# Antibody variants against the protease Prp

A lysine on a strand, with acidic residues close by, marks this site on Prp, the ribosomal processing cysteine protease of Bacillota.

Target sequence: MTTIIIRKDHEGIYRGFYCMGHAGYAKKRLFGTEPDILCAAISVLVQSTIGSLSQLAGEELKLTQNEETGFIKCDFQDVLQDKSVFLMDSMVFSLQNLSRQYGEQYLQVKIEEV

Starting antibody Fv: VH: QVQLQESGPGLVKPSETLSLTCTVSGFSVSYYRLHWVRQAPGKGLEWLGVIFTDGDTNYNTPFTSRLTISVDTSKNQFSLKLSSVTAADTAVYYCARSTRGTFDHWGQGTLVTVSS VL: EIVLTQSPDFQSVTPKEKVTITCRASQSVGNKLHWYQQKPDQSPKLLIKHATELVSGIPSRFSGSGSGTDFTLTINSLEAEDAATYYCQQSYGTLWTFGQGTKLEIK

This is the structural model for those sequences.
Amino acid sequence: MTTIIIRKDHEGIYRGFYCMGHAGYAKKRLFGTEPDILCAAISVLVQSTIGSLSQLAGEELKLTQNEETGFIKCDFQDVLQDKSVFLMDSMVFSLQNLSRQYGEQYLQVKIEEV
Amino acid sequence: QVQLQESGPGLVKPSETLSLTCTVSGFSVSYYRLHWVRQAPGKGLEWLGVIFTDGDTNYNTPFTSRLTISVDTSKNQFSLKLSSVTAADTAVYYCARSTRGTFDHWGQGTLVTVSS
Amino acid sequence: EIVLTQSPDFQSVTPKEKVTITCRASQSVGNKLHWYQQKPDQSPKLLIKHATELVSGIPSRFSGSGSGTDFTLTINSLEAEDAATYYCQQSYGTLWTFGQGTKLEIK
């Protein structure tokens, strides 16, 4: 199961997010295992958003990663620009849709007030 | 009305610890990357270090063993402690906030003199 | 450590002249290079961000150019109030650094 925590302050301003766990969504076949499509989709959404925030929008990010555990933490170092808020809204929207499509036993998206 | 203001003793004896506080208003110390910068009399600006929104710090290389930056969220303040000071630490000390790589707001600066 | 070297260290200039100050980085910093003005007994004031972006409220006679390792601050028609020390600053690395400064004086 993958859990995505979206961190917002009391005014609803994005302050960061973190991801932990693996989706574990894979099916067996006679001669192999299918790729974990959900894990791949989550990874692309998260990594693409991080890249867009830093390289396209110019946001200052504090990243903490552990590839062995699949942990990613992204902390914003100021108030996001409007375009960066839109990128975050897009990522959250897409992750919530994946959670509804595949089930909360594989992906949960939660909001944490900080 | 973003404001930063340094406070602390203007005179510190050699070998003692320089301790300064930055009081901020118009924003929360927990949501911004916050810095200390100093300027020796007649010299250029020297970046000392930063505290990140998650409480991690990063210090300029010469200061890694002597510098501590910390935050007090209940008072909306952050602070600097520089141990084992010498005359070379005499400077105007600034606190500053950064946004997307720039120092967009600065305190007025406070002169700290290290002298016997 | 990313070292920023400014040139010249000092310049005495006549009003209405064009002034050019350079900043060279010891390695590429992309566009993460910013310019500040500091007048005596004052805090630094941000002029140019990300190499070329004029900060709101700064006179249009100021401009910035360059990318990578070579950057320029230009004052197109110098005014008496522009007498100050100018610094470049990089935010590319994990350790941020300033140039050594360029002092402008009015003749």

HC and LC denote the antibody's heavy and light chains, each numbered sequentially; residues without either label belong to Prp. Every structure here is predicted, and every binding outcome is inferred from those structures without measurement. Each round edits the parent, the best design so far.

## Round 1: leucine in place of HC Asp54

HC Asp54, in CDR-H2, forms a salt bridge with Lys62 and lies near Asp75. What does leucine mean for binding?

Prediction: Greatly reduced binding. No reliable pose emerges, plausibly because leucine offers this charged patch no polar partner.

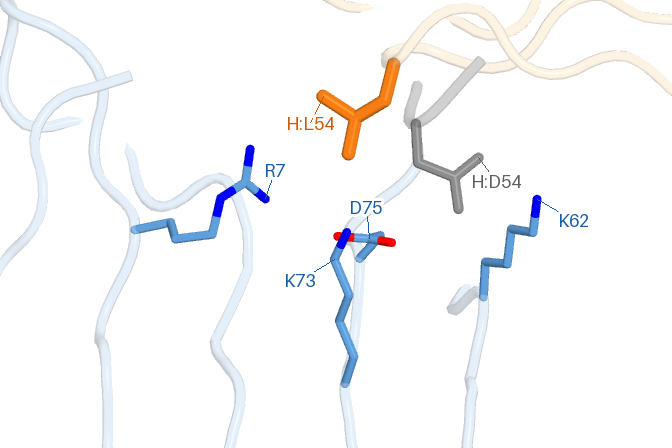
Leucine (orange) in place of HC Asp54 (gray), with Prp's Arg7, Lys62, Lys73 and Asp75 (blue). The close-ups each come from a single predicted structure, whose polar contacts are dashed; the discussion ignores those that don't recur across predictions.

## Round 2: alanine in place of HC Arg33, tryptophan in place of HC Asp54

HC Arg33, in CDR-H1, pairs with Glu60 and touches Gln77; HC Asp54 pairs with Lys62. How would binding shift?

Prediction: It would likely weaken. Both new residues touch Gln77, and tryptophan rests against Lys62, but the salt bridges vanish. Neither edit can be blamed alone.

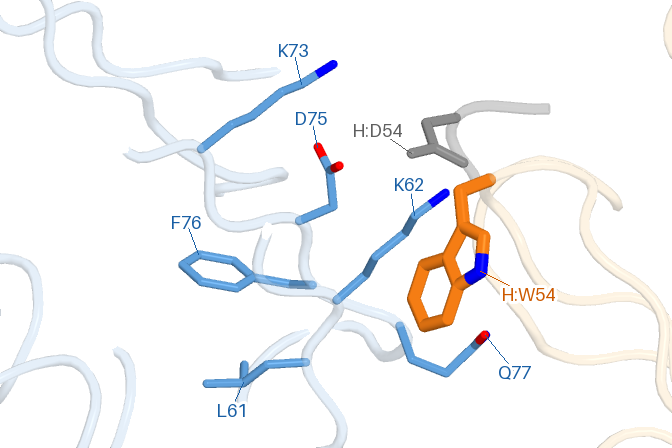
Tryptophan in place of HC Asp54, with Lys62 and Gln77.

## Round 3: asparagine in place of HC Arg100

HC Arg100, in CDR-H3, pairs with Glu59 and Asp78, hydrogen-bonds to Val79's backbone and touches Gln81. How does predicted affinity change?

Prediction: It falls sharply. Docking becomes uncertain, probably because asparagine lacks the charge and reach these acidic loops favor.

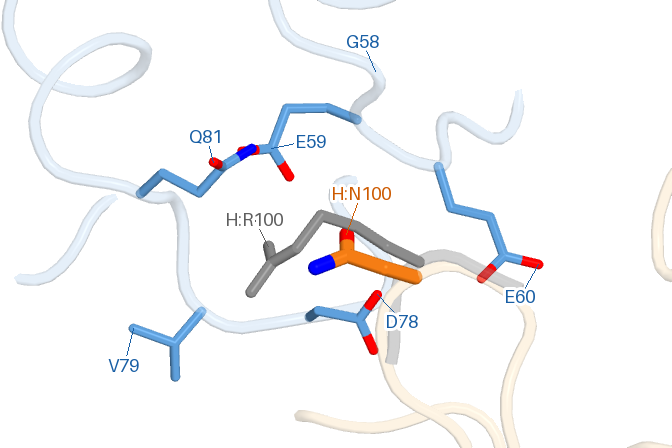
Asparagine in place of HC Arg100, with Glu59, Asp78 and Val79.

## Round 4: lysine in place of HC Gly101

HC Gly101, in CDR-H3, grazes Glu60. Does lysine strengthen, weaken or preserve binding?

Prediction: Weakens, by this estimate. Lysine lies against Glu60 without a salt bridge, and CDR-H1's hydrogen bonds rearrange. The loop may need glycine's small size or flexibility.

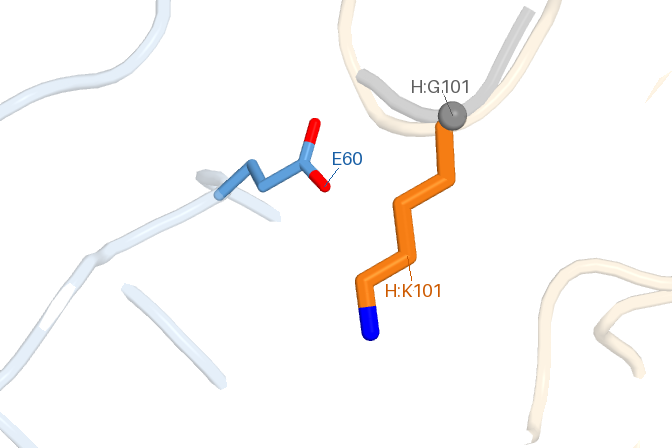
Lysine in place of HC Gly101, with Glu60.

## Round 5: lysine in place of HC Tyr31

HC Tyr31, in CDR-H1, rests against Asp9 and Arg15 and hydrogen-bonds to Val114's backbone. Is binding better with lysine?

Prediction: No, much worse. The complex has no dependable pose. Lysine removes the ring and may be repelled by Arg15.

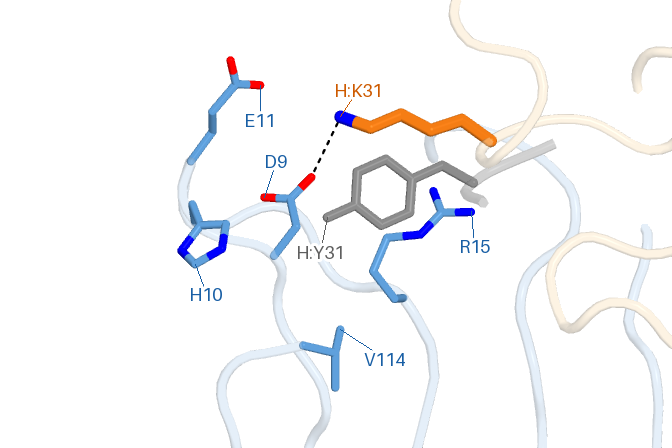
Lysine in place of HC Tyr31, with Asp9, Arg15 and Val114.

## Round 6: threonine in place of HC Arg33

HC Arg33 pairs with Glu60 and touches Gln77. What is the consequence of threonine?

Prediction: Essentially unaltered binding, so the parent stays. Threonine only brushes those residues, suggesting that the salt bridge is dispensable in this parent.

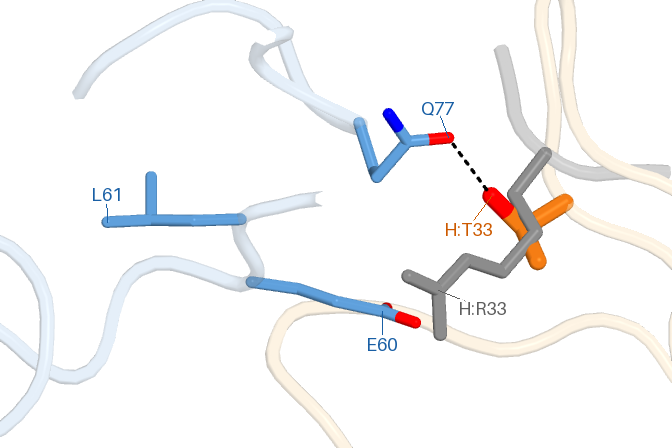
Threonine in place of HC Arg33, with Glu60 and Gln77.

## Round 7: glutamine in place of HC Asp54

HC Asp54 pairs with Lys62. How would binding shift with a neutral amide?

Prediction: It would likely weaken greatly. No convincing pose remains, suggesting that polarity alone cannot replace the charge.

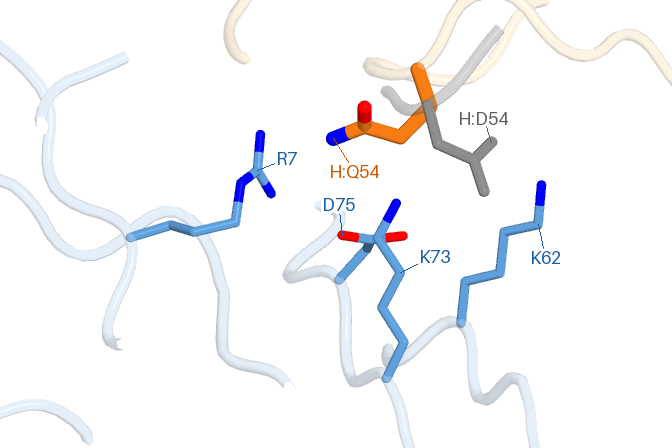
Glutamine in place of HC Asp54, with Lys62 and Asp75.

## Round 8: glutamate in place of HC Asp54, glutamine in place of LC Glu53

HC Asp54 pairs with Lys62, while LC Glu53, in CDR-L2, has no stable contact. What happens to predicted affinity?

Prediction: It falls. HC Glu54 keeps the salt bridge, remains near Asp75 and hydrogen-bonds to Gln77; LC Gln53 stays unengaged. These contacts do not explain the decline, and either edit could be responsible.

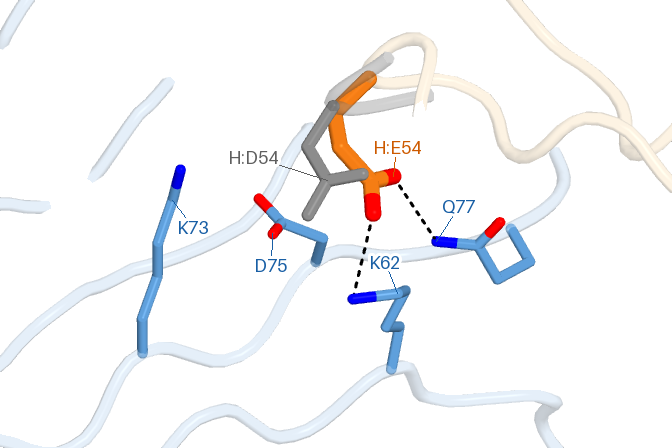
Glutamate in place of HC Asp54, with Lys62, Asp75 and Gln77.

## Round 9: threonine in place of HC Ser30, aspartate in place of HC Phe52

HC Ser30, in CDR-H1, has no lasting contact; HC Phe52, in CDR-H2, leans on Lys62 and Gln77. Does this pair strengthen, weaken or preserve binding?

Prediction: Strengthens, by this estimate, and both edits carry forward. HC Asp52 forms a salt bridge with Lys62, the backbone of HC Thr30 hydrogen-bonds to Arg15, and HC Tyr31 gains bonds to Asp9 and Asp78. Charge pairing plausibly helps, though the edits are not separated here.

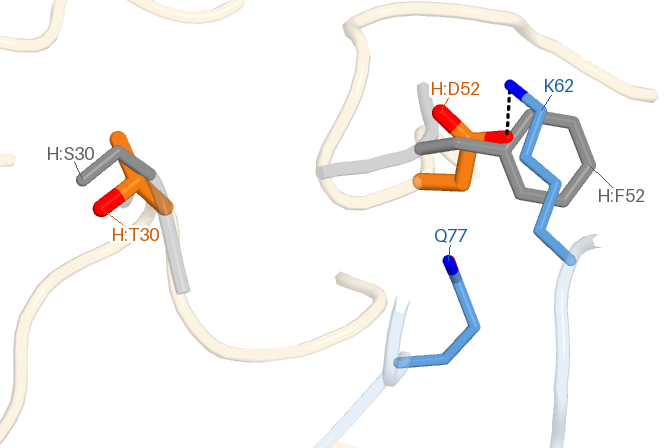
Aspartate in place of HC Phe52 and threonine in place of HC Ser30, with Lys62 and Gln77.

## Round 10: threonine in place of HC Asp52

HC Asp52 now pairs with Lys62. Is binding better with threonine?

Prediction: No, worse. Threonine makes no consistent contact, and HC Tyr32 loses touch with Asp78 and Val79. The acid probably contributes in its own right.

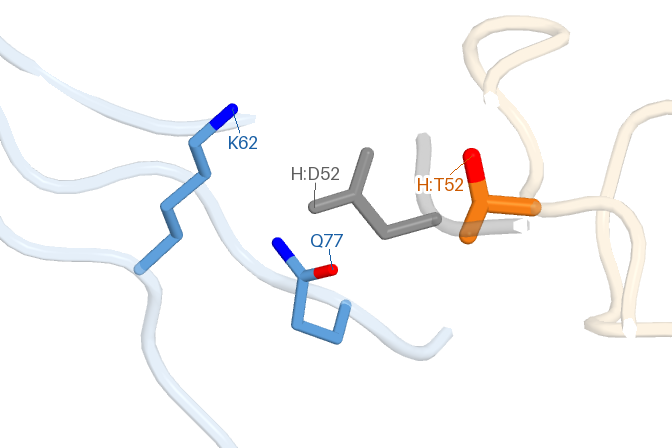
Threonine in place of HC Asp52, with Lys62 and Gln77.

## Round 11: glutamate in place of HC Asp54

HC Asp54, near Asp75, now shares Lys62 with HC Asp52. How does a longer acid change predicted affinity?

Prediction: It rises, and the edit is kept. Glutamate pairs with Arg7 and lies against Asp75, while HC Thr53 gains a hydrogen bond to Phe76's backbone. HC Asp52 may free it from Lys62, though round 8 also differs by its LC edit.

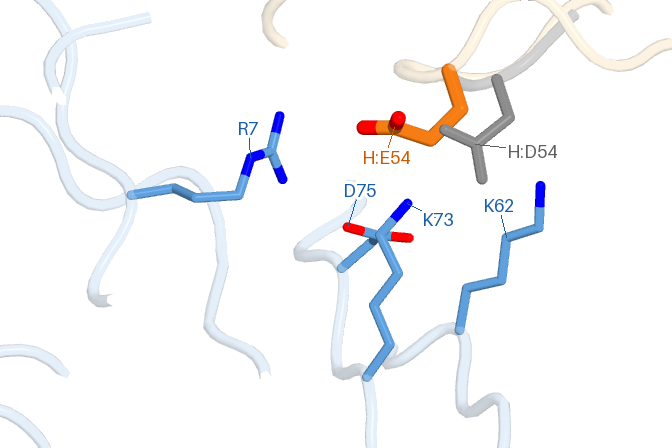
Glutamate in place of HC Asp54, with Arg7, Lys62, Lys73 and Asp75.

## Round 12: alanine in place of HC Thr102

HC Thr102, in CDR-H3, has no persistent contact with Prp. What does alanine mean for binding?

Prediction: Enhanced binding, making this the parent. Alanine is equally unengaged, but HC Tyr31 gains a backbone hydrogen bond with Val79, and HC Asp52 meets Gln77. The effect seems indirect, perhaps through loop shape.

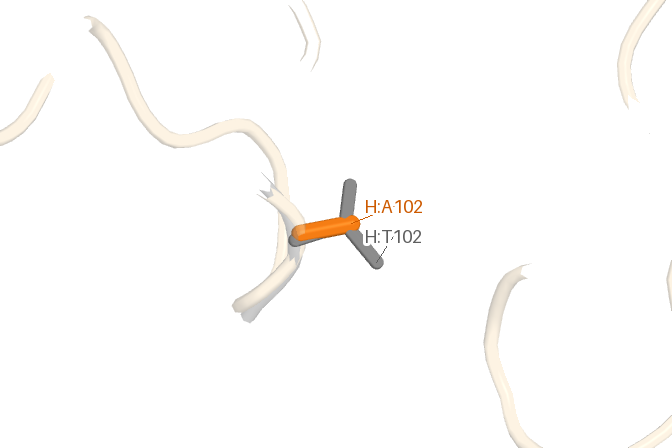
Alanine in place of HC Thr102, with no Prp residue near enough to draw.

## Round 13: asparagine in place of HC Thr99

HC Thr99, in CDR-H3, only brushes Asp78. How would binding shift?

Prediction: It would probably not shift, and the parent stays. Asparagine is just as marginal, which may explain the tolerance, although HC Arg33 and HC Arg100 lose some packing.

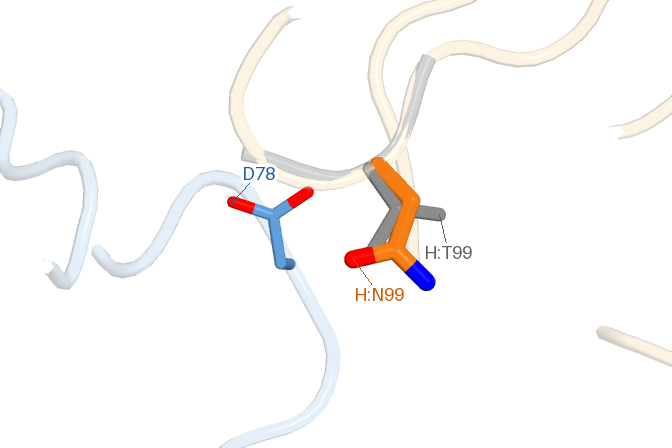
Asparagine in place of HC Thr99, with Asp78.

## Round 14: asparagine in place of HC Asp52, valine in place of HC Thr99

HC Asp52 pairs with Lys62 and touches Gln77; HC Thr99 grazes Asp78. How does predicted affinity respond?

Prediction: It falls steeply. Asparagine loses the salt bridge and merely skims Gln77, while valine still grazes Asp78. Lost charge would fit round 10, but valine may contribute.

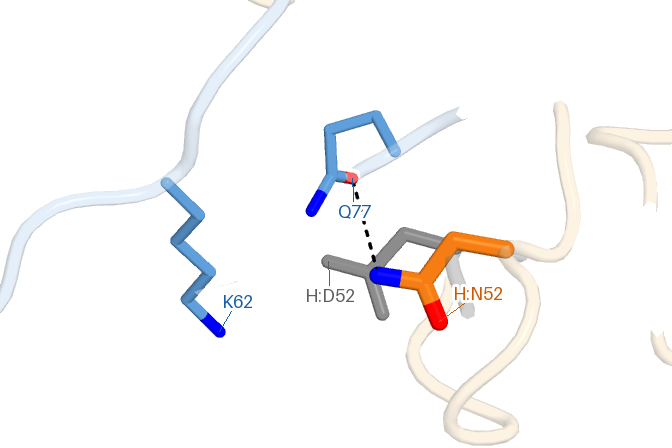
Asparagine in place of HC Asp52, with Lys62 and Gln77.

## Round 15: tryptophan in place of HC Tyr31, histidine in place of HC Arg100

HC Tyr31 contacts Asp9, Ile13, Arg15 and Val79. HC Arg100 lies along Gly58 to Glu60 and reaches Asp78, Val79 and Gln81. Do these edits strengthen, weaken or preserve binding?

Prediction: They greatly weaken it, by this estimate. Tryptophan keeps most contacts, trading Arg15 for Glu11. Histidine retains Asp78 and Gln81 but loses the Glu59 salt bridge and Val79 hydrogen bond. That loss is a plausible cause, though neither edit is isolated.

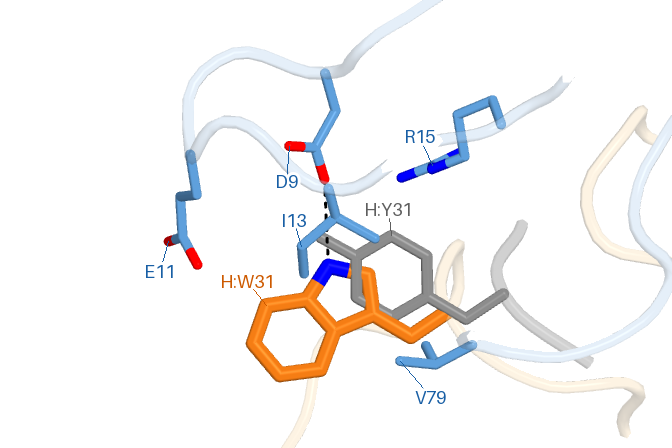
Tryptophan in place of HC Tyr31, with Asp9, Glu11, Ile13, Arg15 and Val79.

## Round 16: histidine in place of HC Arg33

HC Arg33 lies against Glu60 and Gln77, pairing with the acid. Is binding better with histidine?

Prediction: No, far worse. No trustworthy pose forms. Since threonine is tolerated in round 6, charge alone is an incomplete explanation; the ring may fit poorly, or this parent may depend more on arginine.

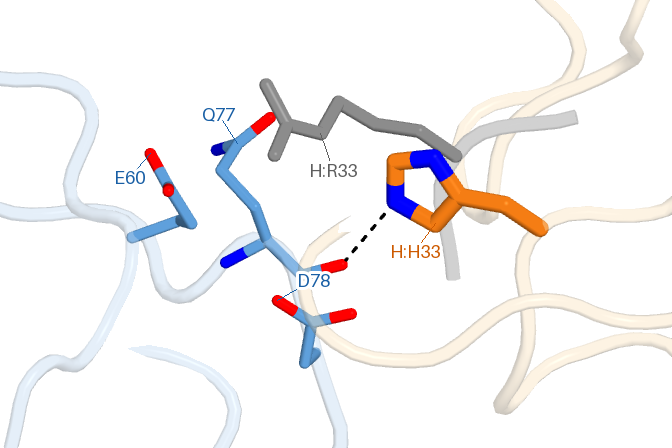
Histidine in place of HC Arg33, with Glu60, Gln77 and Asp78.

## The resulting design

The round 12 variant ranks highest, with predicted binding far better than the start's. It carries threonine in place of HC Ser30, aspartate in place of HC Phe52, glutamate in place of HC Asp54 and alanine in place of HC Thr102.

Final sequence: VH: QVQLQESGPGLVKPSETLSLTCTVSGFSVTYYRLHWVRQAPGKGLEWLGVIDTEGDTNYNTPFTSRLTISVDTSKNQFSLKLSSVTAADTAVYYCARSTRGAFDHWGQGTLVTVSS VL: EIVLTQSPDFQSVTPKEKVTITCRASQSVGNKLHWYQQKPDQSPKLLIKHATELVSGIPSRFSGSGSGTDFTLTINSLEAEDAATYYCQQSYGTLWTFGQGTKLEIK

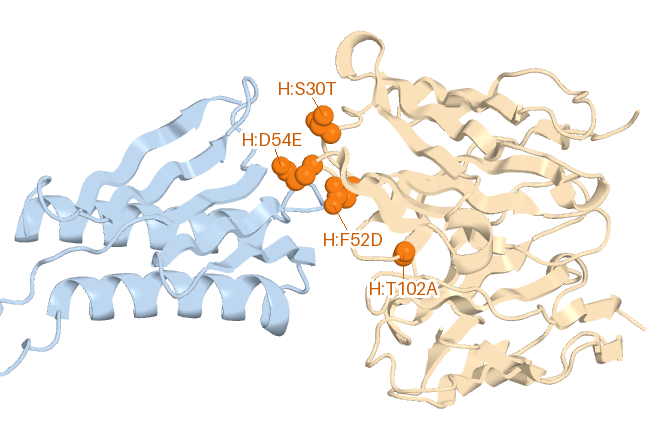
The final complex, with Prp pale blue, the antibody pale orange and changed side chains as orange spheres.

## What Prp wants from a binder

The predictions favor an acidic CDR-H2 facing Prp's basic strand residues: HC Asp52 and HC Asp56 pair with Lys62, and HC Glu54 with Arg7 and Lys73. Glutamate's advantage appears only in a parent that already has HC Asp52.

For the acidic loops, they favor a long, positive HC Arg100, reaching Glu59 and Val79's backbone. HC Arg33 and LC Lys32 pair with Glu60, and aromatic HC Tyr31 sits among Asp9, Ile13, Arg15 and Val79. Small residues fare best at HC positions 101 and 102.

The predictions argue against removing the charge at HC 52, 54 or 100, against lysine at HC 31 or 101, and against histidine at HC 33.